The binder in this account covers one edge of a cupin domain-containing protein from Actinomycetes. On that edge an N-terminal stretch (Ala4 to Ser9) and a neighbouring run (Ser14 to Asp19) lie beside a strongly acidic patch: Asp30, Asp32, Glu34, Asp36, Glu37 and Glu68. Among the acids sit the aromatic rings of Trp23 and Trp74, the small greasy side chain of Val33, and two positive charges, Arg71 and Lys82. The binding effects described here were computed, as were the structures; none was measured in a laboratory.

Target sequence: MSTALRTASRSFVSSTATDVGLWEAHPGTDVDVESDEVFVVLTGAGSVSFEDGSSIALRPGVLVRLHEGDRTTWAVAERLRKLYIA

The binder is an antibody Fv, a VH domain paired with a VL domain. Residues are numbered sequentially along each chain as shown, not by an antibody numbering scheme.

Starting design: VH: EVHLVESGGALVKPGGSLKLSCAASGFTFSSYSMSWVRQTPDKRLEWVATIFKYNGATYYPDSVKGQFTISRDNAKNTLYLQMSSLKSEDTAMYYCSIFYKRRFLYWGQGTSVTVSS VL: DVLMTQTPLSLPVSLGDQASISCKSSQSLLNFRRPNSLEWYLQKPGQSPKLLVYKISNLESGVPDRFSGSGSGTDFTLKISRVEAEDLGTYYCFQSASYPLAFGGGTKLEIK

Here is the predicted structure of the unmutated complex.
Amino acid sequence: MSTALRTASRSFVSSTATDVGLWEAHPGTDVDVESDEVFVVLTGAGSVSFEDGSSIALRPGVLVRLHEGDRTTWAVAERLRKLYIA
Amino acid sequence: EVHLVESGGALVKPGGSLKLSCAASGFTFSSYSMSWVRQTPDKRLEWVATIFKYNGATYYPDSVKGQFTISRDNAKNTLYLQMSSLKSEDTAMYYCSIFYKRRFLYWGQGTSVTVSS
Amino acid sequence: DVLMTQTPLSLPVSLGDQASISCKSSQSLLNFRRPNSLEWYLQKPGQSPKLLVYKISNLESGVPDRFSGSGSGTDFTLKISRVEAEDLGTYYCFQSASYPLAFGGGTKLEIK
């Protein structure tokens, strides 16, 4: 069963070209069409899966690059926090 | 200076097809996602297609999915919109735009499509 | 789908008046991963639309500070403290939080 993720975010820097901040998601699943982003997982656990069938396990210290237009499925197992640059 | 120039708008009969073009200059075309946005006669604006710079993926609202095809030729700095099975509700001014962080930063002057018997 | 409703449809003003334009979303933008993804565009007579405000309250380069955007959740507002002739045209709000991306129906700012 897929439900929208419950999330929160705090931006430290925001401009036309750049947004840097923290993002948090509670356990759950969701789908999205991504924008350009790089993030590192600070806490929590889950996965992000892509349309080609590949998947990245999310754990503290994992660094991920998302490309604009990526169609993703997020599965958050433990409350996830990430530091992002977008 | 960014320039976007749309062309190919015409009067077509219902059920017809039309291919729009957008000539781009003044920026590195292949580095940007591109969109089509239309403005209907009642002045409402509607996003109709995006082609993403990474891998060339495309996205459409359900209203035109399967009817319109966005494409690009990076060697020619040109964006396209292939429209088929045209209906009267597709009558609009069609704008091409740079799609950046889910915003439409630069818009061309538009090309007019009229679908009428 | 997230739909955007603007009021008023037409806003007649005298030059120098304060103007206020409302935009409401059919569901809270706080429900999405990008909850501040609300923009304003201005289409001046005879021109294409141009980005005016991004992320609710940030003015695009070259936009004078008499413009201000505010709001959260479902209710958003664009204000012009003192309307000038160059401000006339149709204002559109736009949500970029959830696909399909959607514009409001527009508010025409015009001289009484």
């Amino acid at each position: 069963m897929s439900t929208a993720l419950r999330t929160a975010s705090r931006s430290f820097v925001s401009s036309t070209a750049t947004d840097v901040g923290l993002w948090e998601a509670h356990p759950g699943t969701d789908v999205d069409v991504e924008s350009d982003e790089v993030f590192v997982v600070l806490t929590g656990a889950g996965s992000v899966s892509f349309e080609d069938g590949s998947s990245i396990a999310l754990r503290p210290g994992v660094l991920v690059r998302l490309h604009e237009g990526d169609r993703t499925t997020w599965a958050v197992a433990e409350r996830l926090r990430k530091l992002y640059i977008a | 200076e960014v320039h976007l120039v749309e062309s190919g708008g015409a009067l077509v009969k219902p059920g017809g097809s039309l291919k729009l073009s957008c000539a781009a200059s003044g920026f590195t075309f292949s580095s940007y996602s591109m969109s089509w946005v239309r403005q209907t006669p009642d002045k409402r604006l509607e996003w109709v297609a995006t082609i993403f710079k990474y891998n060339g993926a495309t996205y459409y609202p359900d209203s035109v999915k399967g009817q319109f095809t966005i494409s690009r030729d990076n060697a020619k700095n040109t964006l396209y919109l292939q429209m088929s099975s045209l209906k009267s509700e597709d009558t609009a001014m069609y704008y091409c735009s740079i799609f950046y962080k889910r915003r439409f930063l630069y818009w061309g002057q538009g090309t007019s499509v009229t679908v009428s018997s | 789908d997230v739909l955007m409703t603007q009021t008023p449809l037409s806003l007649p003003v005298s030059l120098g008046d304060q103007a206020s334009i409302s935009c409401k979303s059919s569901q809270s933008l706080l429900n999405f991963r990008r909850p501040n993804s609300l923009e304003w565009y201005l289409q001046k007579p005879g021109q294409s639309p141009k980005l005016l405000v991004y992320k609710i309250s940030n003015l695009e380069s070259g936009v004078p500070d008499r413009f201000s955007g505010s709001g959260s959740g479902t209710d958003f507002t664009l204000k012009i403290s003192r309307v000038e002739a160059e401000d006339l045209g149709t204002y559109y709000c736009f949500q970029s939080a959830s696909y399909p991306l959607a514009f409001g129906g527009g508010t025409k700012l015009e001289i009484k």

In the starting model, VH Lys53 and VH Arg102 formed salt bridges with the target's acids, while VH Phe52 and VH Tyr100 supplied aromatic packing. The first VL loop, CDR-L1, lay across the acidic patch and the N-terminal stretch. Each mutant below was built on the running best and compared with it.

The first mutant carried the VL substitution L30H, in CDR-L1. Its predicted binding was essentially unchanged, so the running best stayed as it was. Leu30 had made no steady contact with the target, and His30 only grazed the target's Thr7. Little was lost or gained at this position, which may be why the score hardly moved.

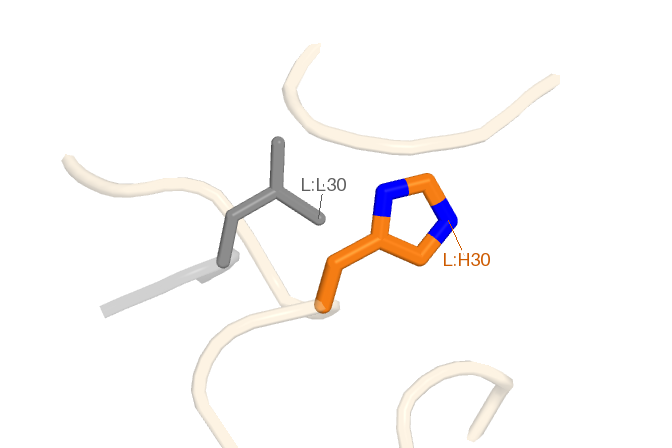
Close-up of VL L30H, with the old side chain in gray and the new one in orange; no target residue is close enough to be drawn. Here and below, any dashes link polar atoms that lie close in one sampled model; some don't hold up in repeat predictions, and the text doesn't count them.

Next came VL R33H, in the middle of CDR-L1. This mutant was predicted to bind more tightly, and it became the running best. Arg33 had packed against the target's Trp23, Asp32 and Trp74 and paired with Asp32 and Glu34, but it also sat near the like charge of Lys82. His33 kept the packing and hydrogen-bonded to Asp32, Glu34 and Lys82, while its backbone bonded to Trp23 and Asp30. Easing the repulsion from Lys82 is a plausible reason for the gain. In the new model, the backbone of VL Leu30 also paired with Thr7.

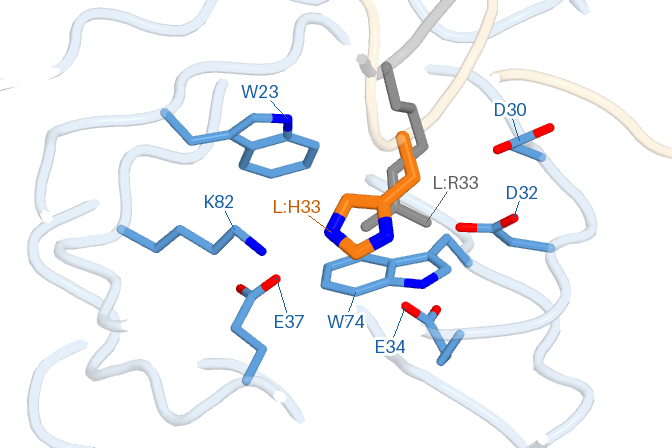
Close-up of VL R33H beside the target's Trp23, Asp30, Asp32, Glu34, Glu37, Trp74 and Lys82.

A fourfold mutant followed: VH K53Y + Y59V, both in CDR-H2, with VL N31V + F32Y in CDR-L1. It scored below the running best and was set aside. VH Tyr53 kept a hydrogen bond to the target's Asp36 but gave up Lys53's salt bridges with Asp36 and Glu68. VH Val59 lost the packing of Tyr59 on Val33 and Arg71, VL Val31 lost Asn31's contact with Ala4, and VL Tyr32 held Thr7 and Asp30 only loosely. Lost charge pairing and lost packing may both have contributed, but the substitutions came together and cannot be ranked.

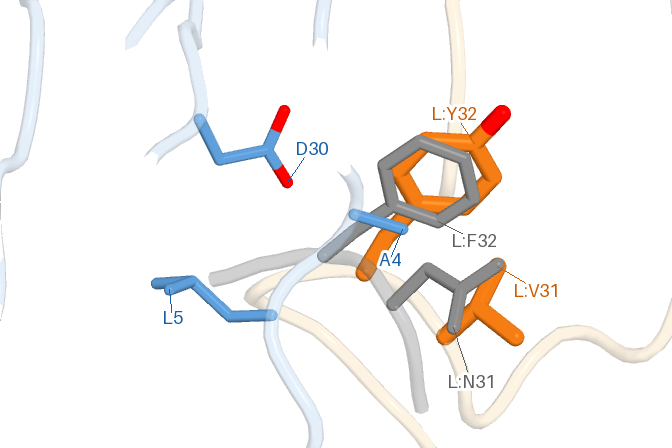
Close-up of VL N31V and F32Y near the target's Ala4, Leu5 and Asp30.

VL L30H was then tried again, now beside His33. The modelled interaction became far weaker, and Leu30 was retained. Leu30's backbone had been paired with the target's Thr7; with His30 that pairing disappeared, leaving a glancing contact. VL His33 also lost its bonds to Asp30 and Glu34. Losing the backbone pairing probably explains part of the drop.

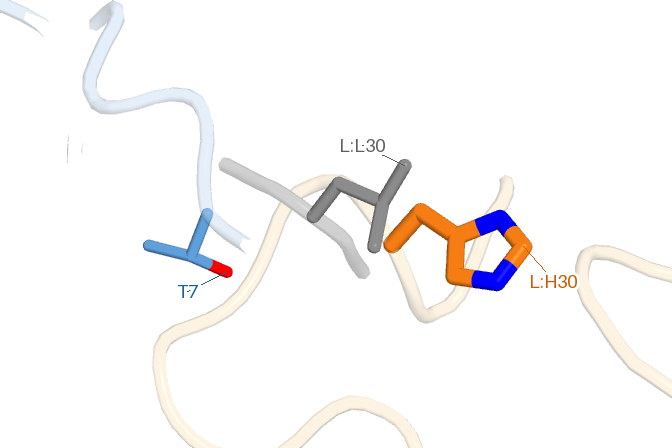
Close-up of VL L30H, tested beside His33, with the target's Thr7.

VL P35R, near the end of CDR-L1, gave a predicted loss, and Pro35 stayed. Pro35 had packed on the target's Thr7 and Ala8. Arg35 turned to the acids instead, forming salt bridges with Asp32 and Glu34, while VH Arg102 lost its own salt bridge with Asp32 and VL Leu30 lost its pairing with Thr7. The new charge pairs apparently did not repay the contacts given up around them.

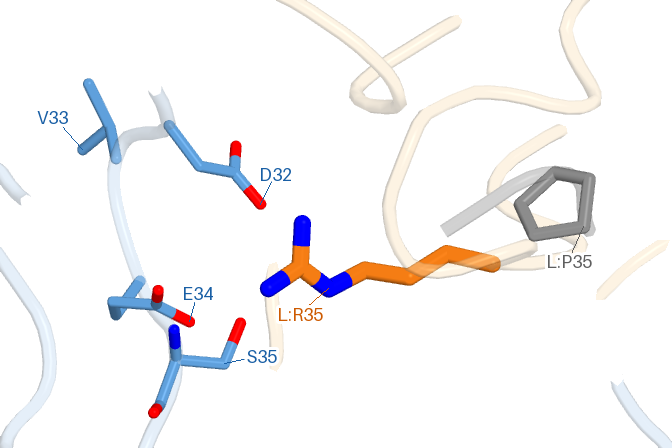
Close-up of VL P35R, the old binder laid onto the new pose, with the target's Asp32, Val33, Glu34 and Ser35.

The next mutant combined VH Y54F in CDR-H2 with VL L30T + Y54L + E60F. Predicted binding was reduced, and none of the four was kept. VH Phe54 packed on the target's His67 much as Tyr54 had. On the VL side, Leu54 lost Tyr54's hydrogen bond to the Thr16 backbone and its packing on Ser15, Phe60 lost Glu60's hydrogen bond to Thr16, and Thr30 lost the backbone pairing with Thr7. Fewer polar contacts around Thr16 may have hurt, though the shared blame cannot be divided.

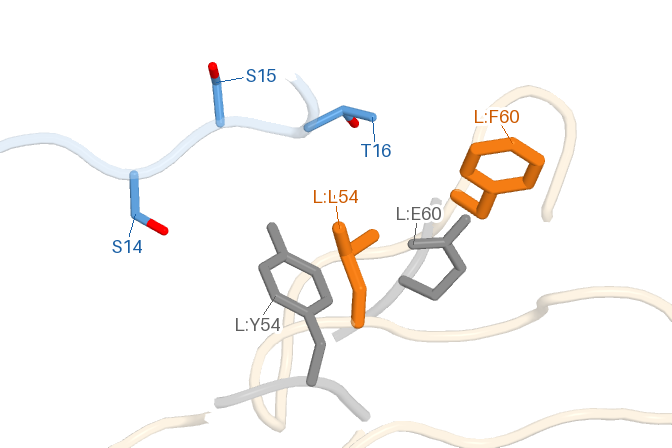
Close-up of VL Y54L and E60F near the target's Ser14, Ser15 and Thr16.

VL N31Q, in CDR-L1, scored about level with the running best, which was left unchanged. Asn31 and Gln31 both packed on the target's Ala4. Glutamine has the same amide group on a slightly longer chain, so a small effect is unsurprising, although VL Pro35 and VL Glu60 each lost a contact nearby.

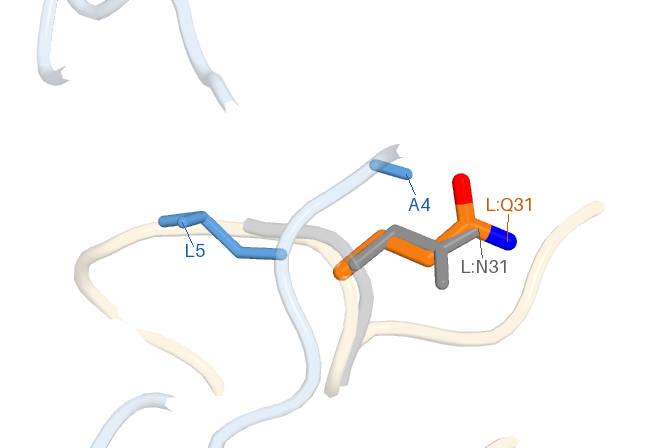
Close-up of VL N31Q with the target's Ala4 and Leu5.

With VL F32W, also in CDR-L1, the mutant was predicted to bind more weakly, and Phe32 remained. Phe32 had packed on the target's Asp30, and its backbone had bonded to Thr7; Trp32 merely brushed Thr7. VL Leu30 and VL Asn31 lost contacts as well. The larger ring system may have been harder to accommodate.

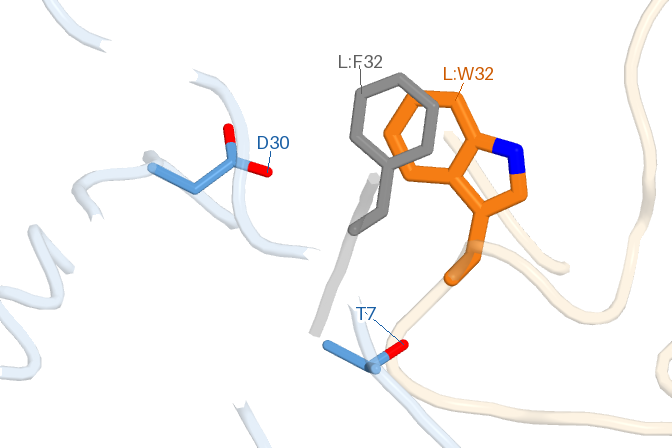
Close-up of VL F32W with the target's Thr7 and Asp30.

VL N31Y fell far below the running best and was not carried forward. In place of Asn31's packing on the target's Ala4, Tyr31 made only faint contacts with Leu5, Arg6, Thr7 and Asp30. Hydrogen bonds from VL His33 and VL Glu60 went too. A bulky ring was probably too large for a place that an amide side chain had filled.

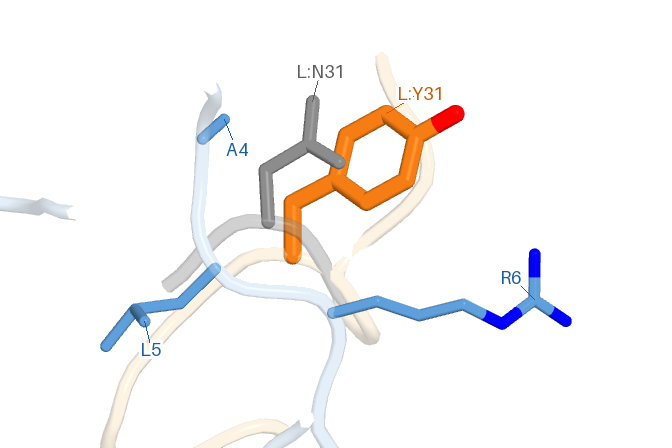
Close-up of VL N31Y with the target's Ala4, Leu5 and Arg6.

VH F52I, in CDR-H2, produced a predicted loss, so Phe52 was retained. Phe52 had packed on the target's Val33, Glu68 and Gly69; Ile52 still reached Glu68 and Gly69 but not Val33. VH Tyr54 picked up contacts with Asp36 and Glu68, while VH Arg102 lost its salt bridge with Asp32. The smaller, non-aromatic side chain likely covered less of this surface.

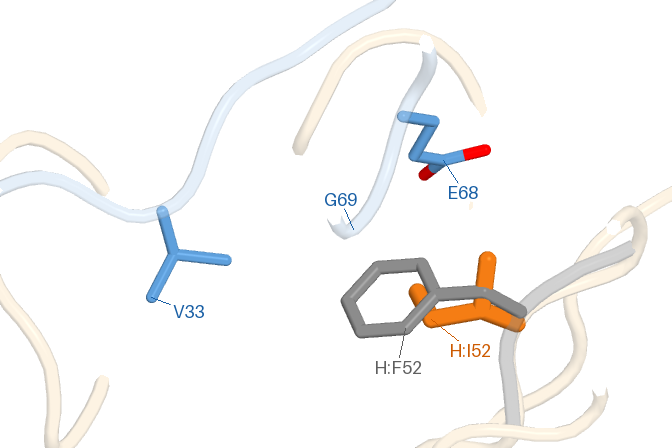
Close-up of VH F52I with the target's Val33, Glu68 and Gly69.

Another fourfold mutant joined VH Y54N to VL L30H + R34H + P35R. It scored above the running best, and all four substitutions were carried forward. VL His30 this time kept the backbone pairing with the target's Thr7. Arg35 packed on Thr7 and Ala8 and hydrogen-bonded to Thr7 and Ser9, rather than reaching for the acids. His34 kept one hydrogen bond to Glu34 where Arg34 had made salt bridges with Glu34 and Glu37, and VH Asn54 touched the target only lightly. The new polar contacts with Thr7 and Ser9 may have helped, but the gain belongs to the set: L30H and P35R had each scored lower when added singly to the previous running best.

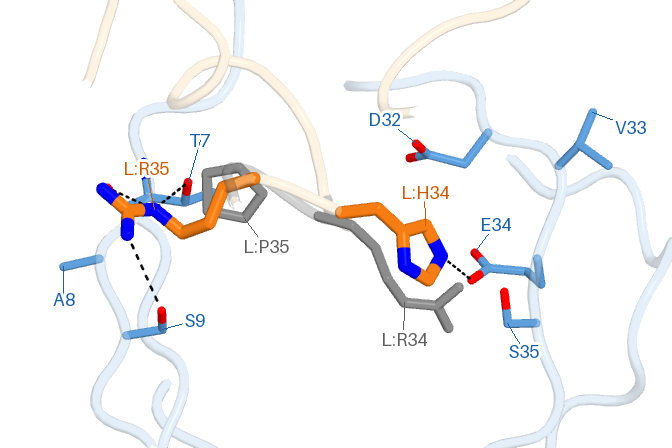
Close-up of VL R34H and P35R with the target's Thr7, Ala8, Ser9, Asp32, Val33, Glu34 and Ser35.

VH Y100L, in CDR-H3, left predicted binding far weaker, and Tyr100 stayed. Tyr100 had packed on the target's Thr16; Leu100 made no steady contact, and neighbouring VH Arg103 lost its hydrogen bond to the Thr16 backbone. Leucine lacks the broad aromatic ring that had rested there, a likely cause of the fall.

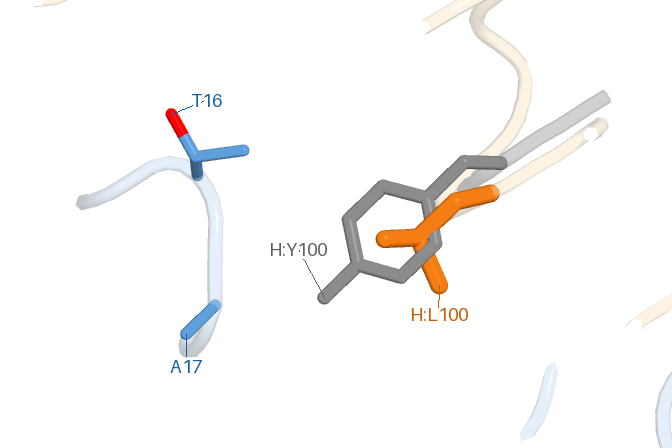
Close-up of VH Y100L with the target's Thr16 and Ala17.

VL N31Q returned, now in the background of His30, His34 and Arg35. Predicted binding improved, and Gln31 joined the running best. Yet Gln31 packed on the target's Ala4 just as Asn31 had, and VL Phe32 even lost its backbone hydrogen bond to Thr7. The contacts do not account for the gain.

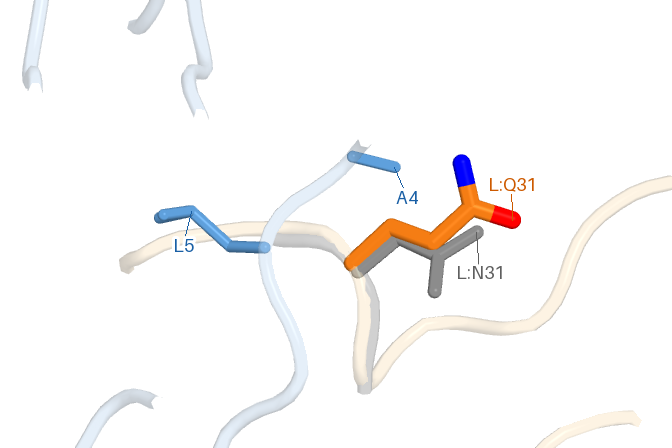
Close-up of VL N31Q, tested beside His30, His34 and Arg35, with the target's Ala4 and Leu5.

VH F99W, in CDR-H3, made no clear difference to the predicted binding, and Phe99 was kept. Both rings touched the target's Glu68 only lightly, so the swap had little contact to alter.

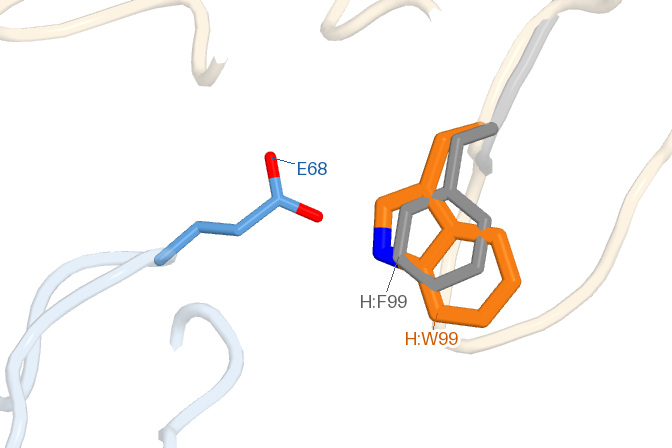
Close-up of VH F99W with the target's Glu68.

The next mutant combined VH F99K with VL H30Y + F32R + H33I. It was predicted to bind far more weakly, and all four were dropped. VL Arg32 gained a salt bridge with the target's Asp30, and Ile33 still packed on Trp23, Asp32 and Trp74. But Ile33 lost His33's side-chain hydrogen bonds to Glu34, Glu37 and Lys82, which a hydrocarbon side chain cannot make. That is a likely contributor, though not one the combination can isolate.

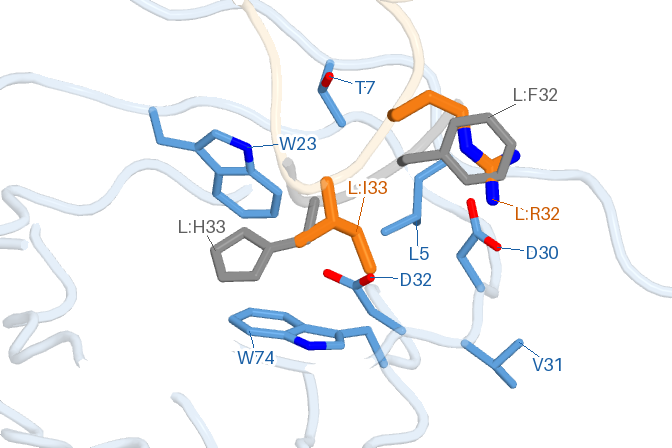
Close-up of VL H33I and F32R with the target's Leu5, Thr7, Trp23, Asp30, Val31, Asp32 and Trp74.

VL H33K was tested alone. The modelled interaction weakened greatly, and His33 stayed. Lys33 formed salt bridges with the target's Asp32 and Glu34, but it lost the packing on Trp74 and placed a positive charge near Lys82. VL His30 also lost its backbone pairing with Thr7. As with the original Arg33, repulsion from Lys82 probably counted against it.

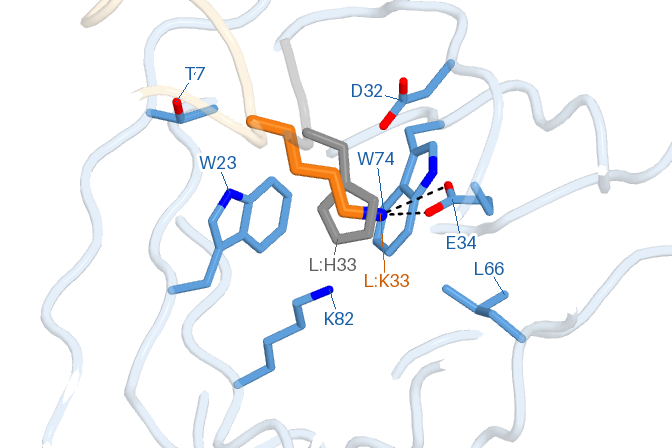
Close-up of VL H33K with the target's Thr7, Trp23, Asp32, Glu34, Leu66, Trp74 and Lys82.

The overall best was therefore the mutant that added VL N31Q to the fourfold set. Relative to the start it carries VH Y54N and VL L30H + N31Q + R33H + R34H + P35R, and its predicted binding is far stronger than the starting design's.

Best design: VH: EVHLVESGGALVKPGGSLKLSCAASGFTFSSYSMSWVRQTPDKRLEWVATIFKNNGATYYPDSVKGQFTISRDNAKNTLYLQMSSLKSEDTAMYYCSIFYKRRFLYWGQGTSVTVSS VL: DVLMTQTPLSLPVSLGDQASISCKSSQSLHQFHHRNSLEWYLQKPGQSPKLLVYKISNLESGVPDRFSGSGSGTDFTLKISRVEAEDLGTYYCFQSASYPLAFGGGTKLEIK

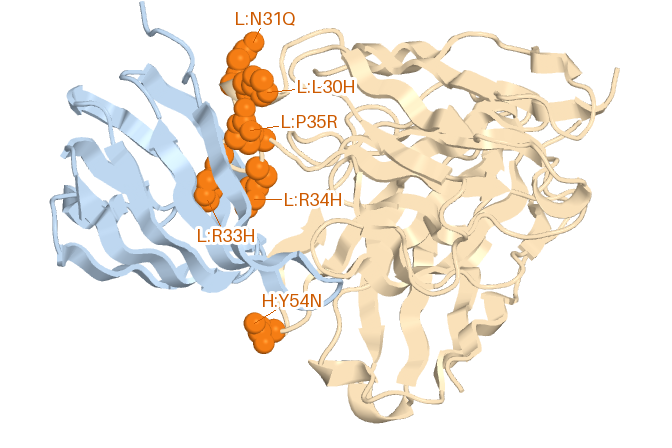
The whole complex of the best design, target in pale blue and binder in pale orange, with the side chains that differ from the start shown as orange spheres.

For this target, the predictions favor a binder that meets the acidic patch with hydrogen bonds and well-placed charge, and the flatter spots with aromatic rings. VL position 33 is central: histidine, which can both pack between Trp23 and Trp74 and hydrogen-bond to Glu34, Glu37 and Lys82, scored above arginine and lysine, whose charge sits close to Lys82. Isoleucine there also looked poor, though only in a group. VH positions 52 and 100 favor their aromatic residues, Phe against Val33, Glu68 and Gly69, and Tyr against Thr16 and Ala17. VL position 31 suits a modest amide side chain beside Ala4, and tyrosine is best avoided. At VL position 32, every replacement for Phe scored lower, though only Trp was tested alone.

Other lessons depend on context. VL position 30 seems to matter mainly through backbone pairing with Thr7, and histidine was favorable only in the set that preserved it. VL Arg35 likewise did well only in that set, where it met Thr7, Ala8 and Ser9. VH Lys53, opposite Asp36 and Glu68, and VL Tyr54, beside Ser15 and Thr16, look worth keeping, but they were changed only in groups. VH position 99 tolerated a change from Phe to Trp. Above all, the predictions warn against adding a positive charge merely because acids are near: it must also avoid Lys82 and leave the surrounding contacts intact.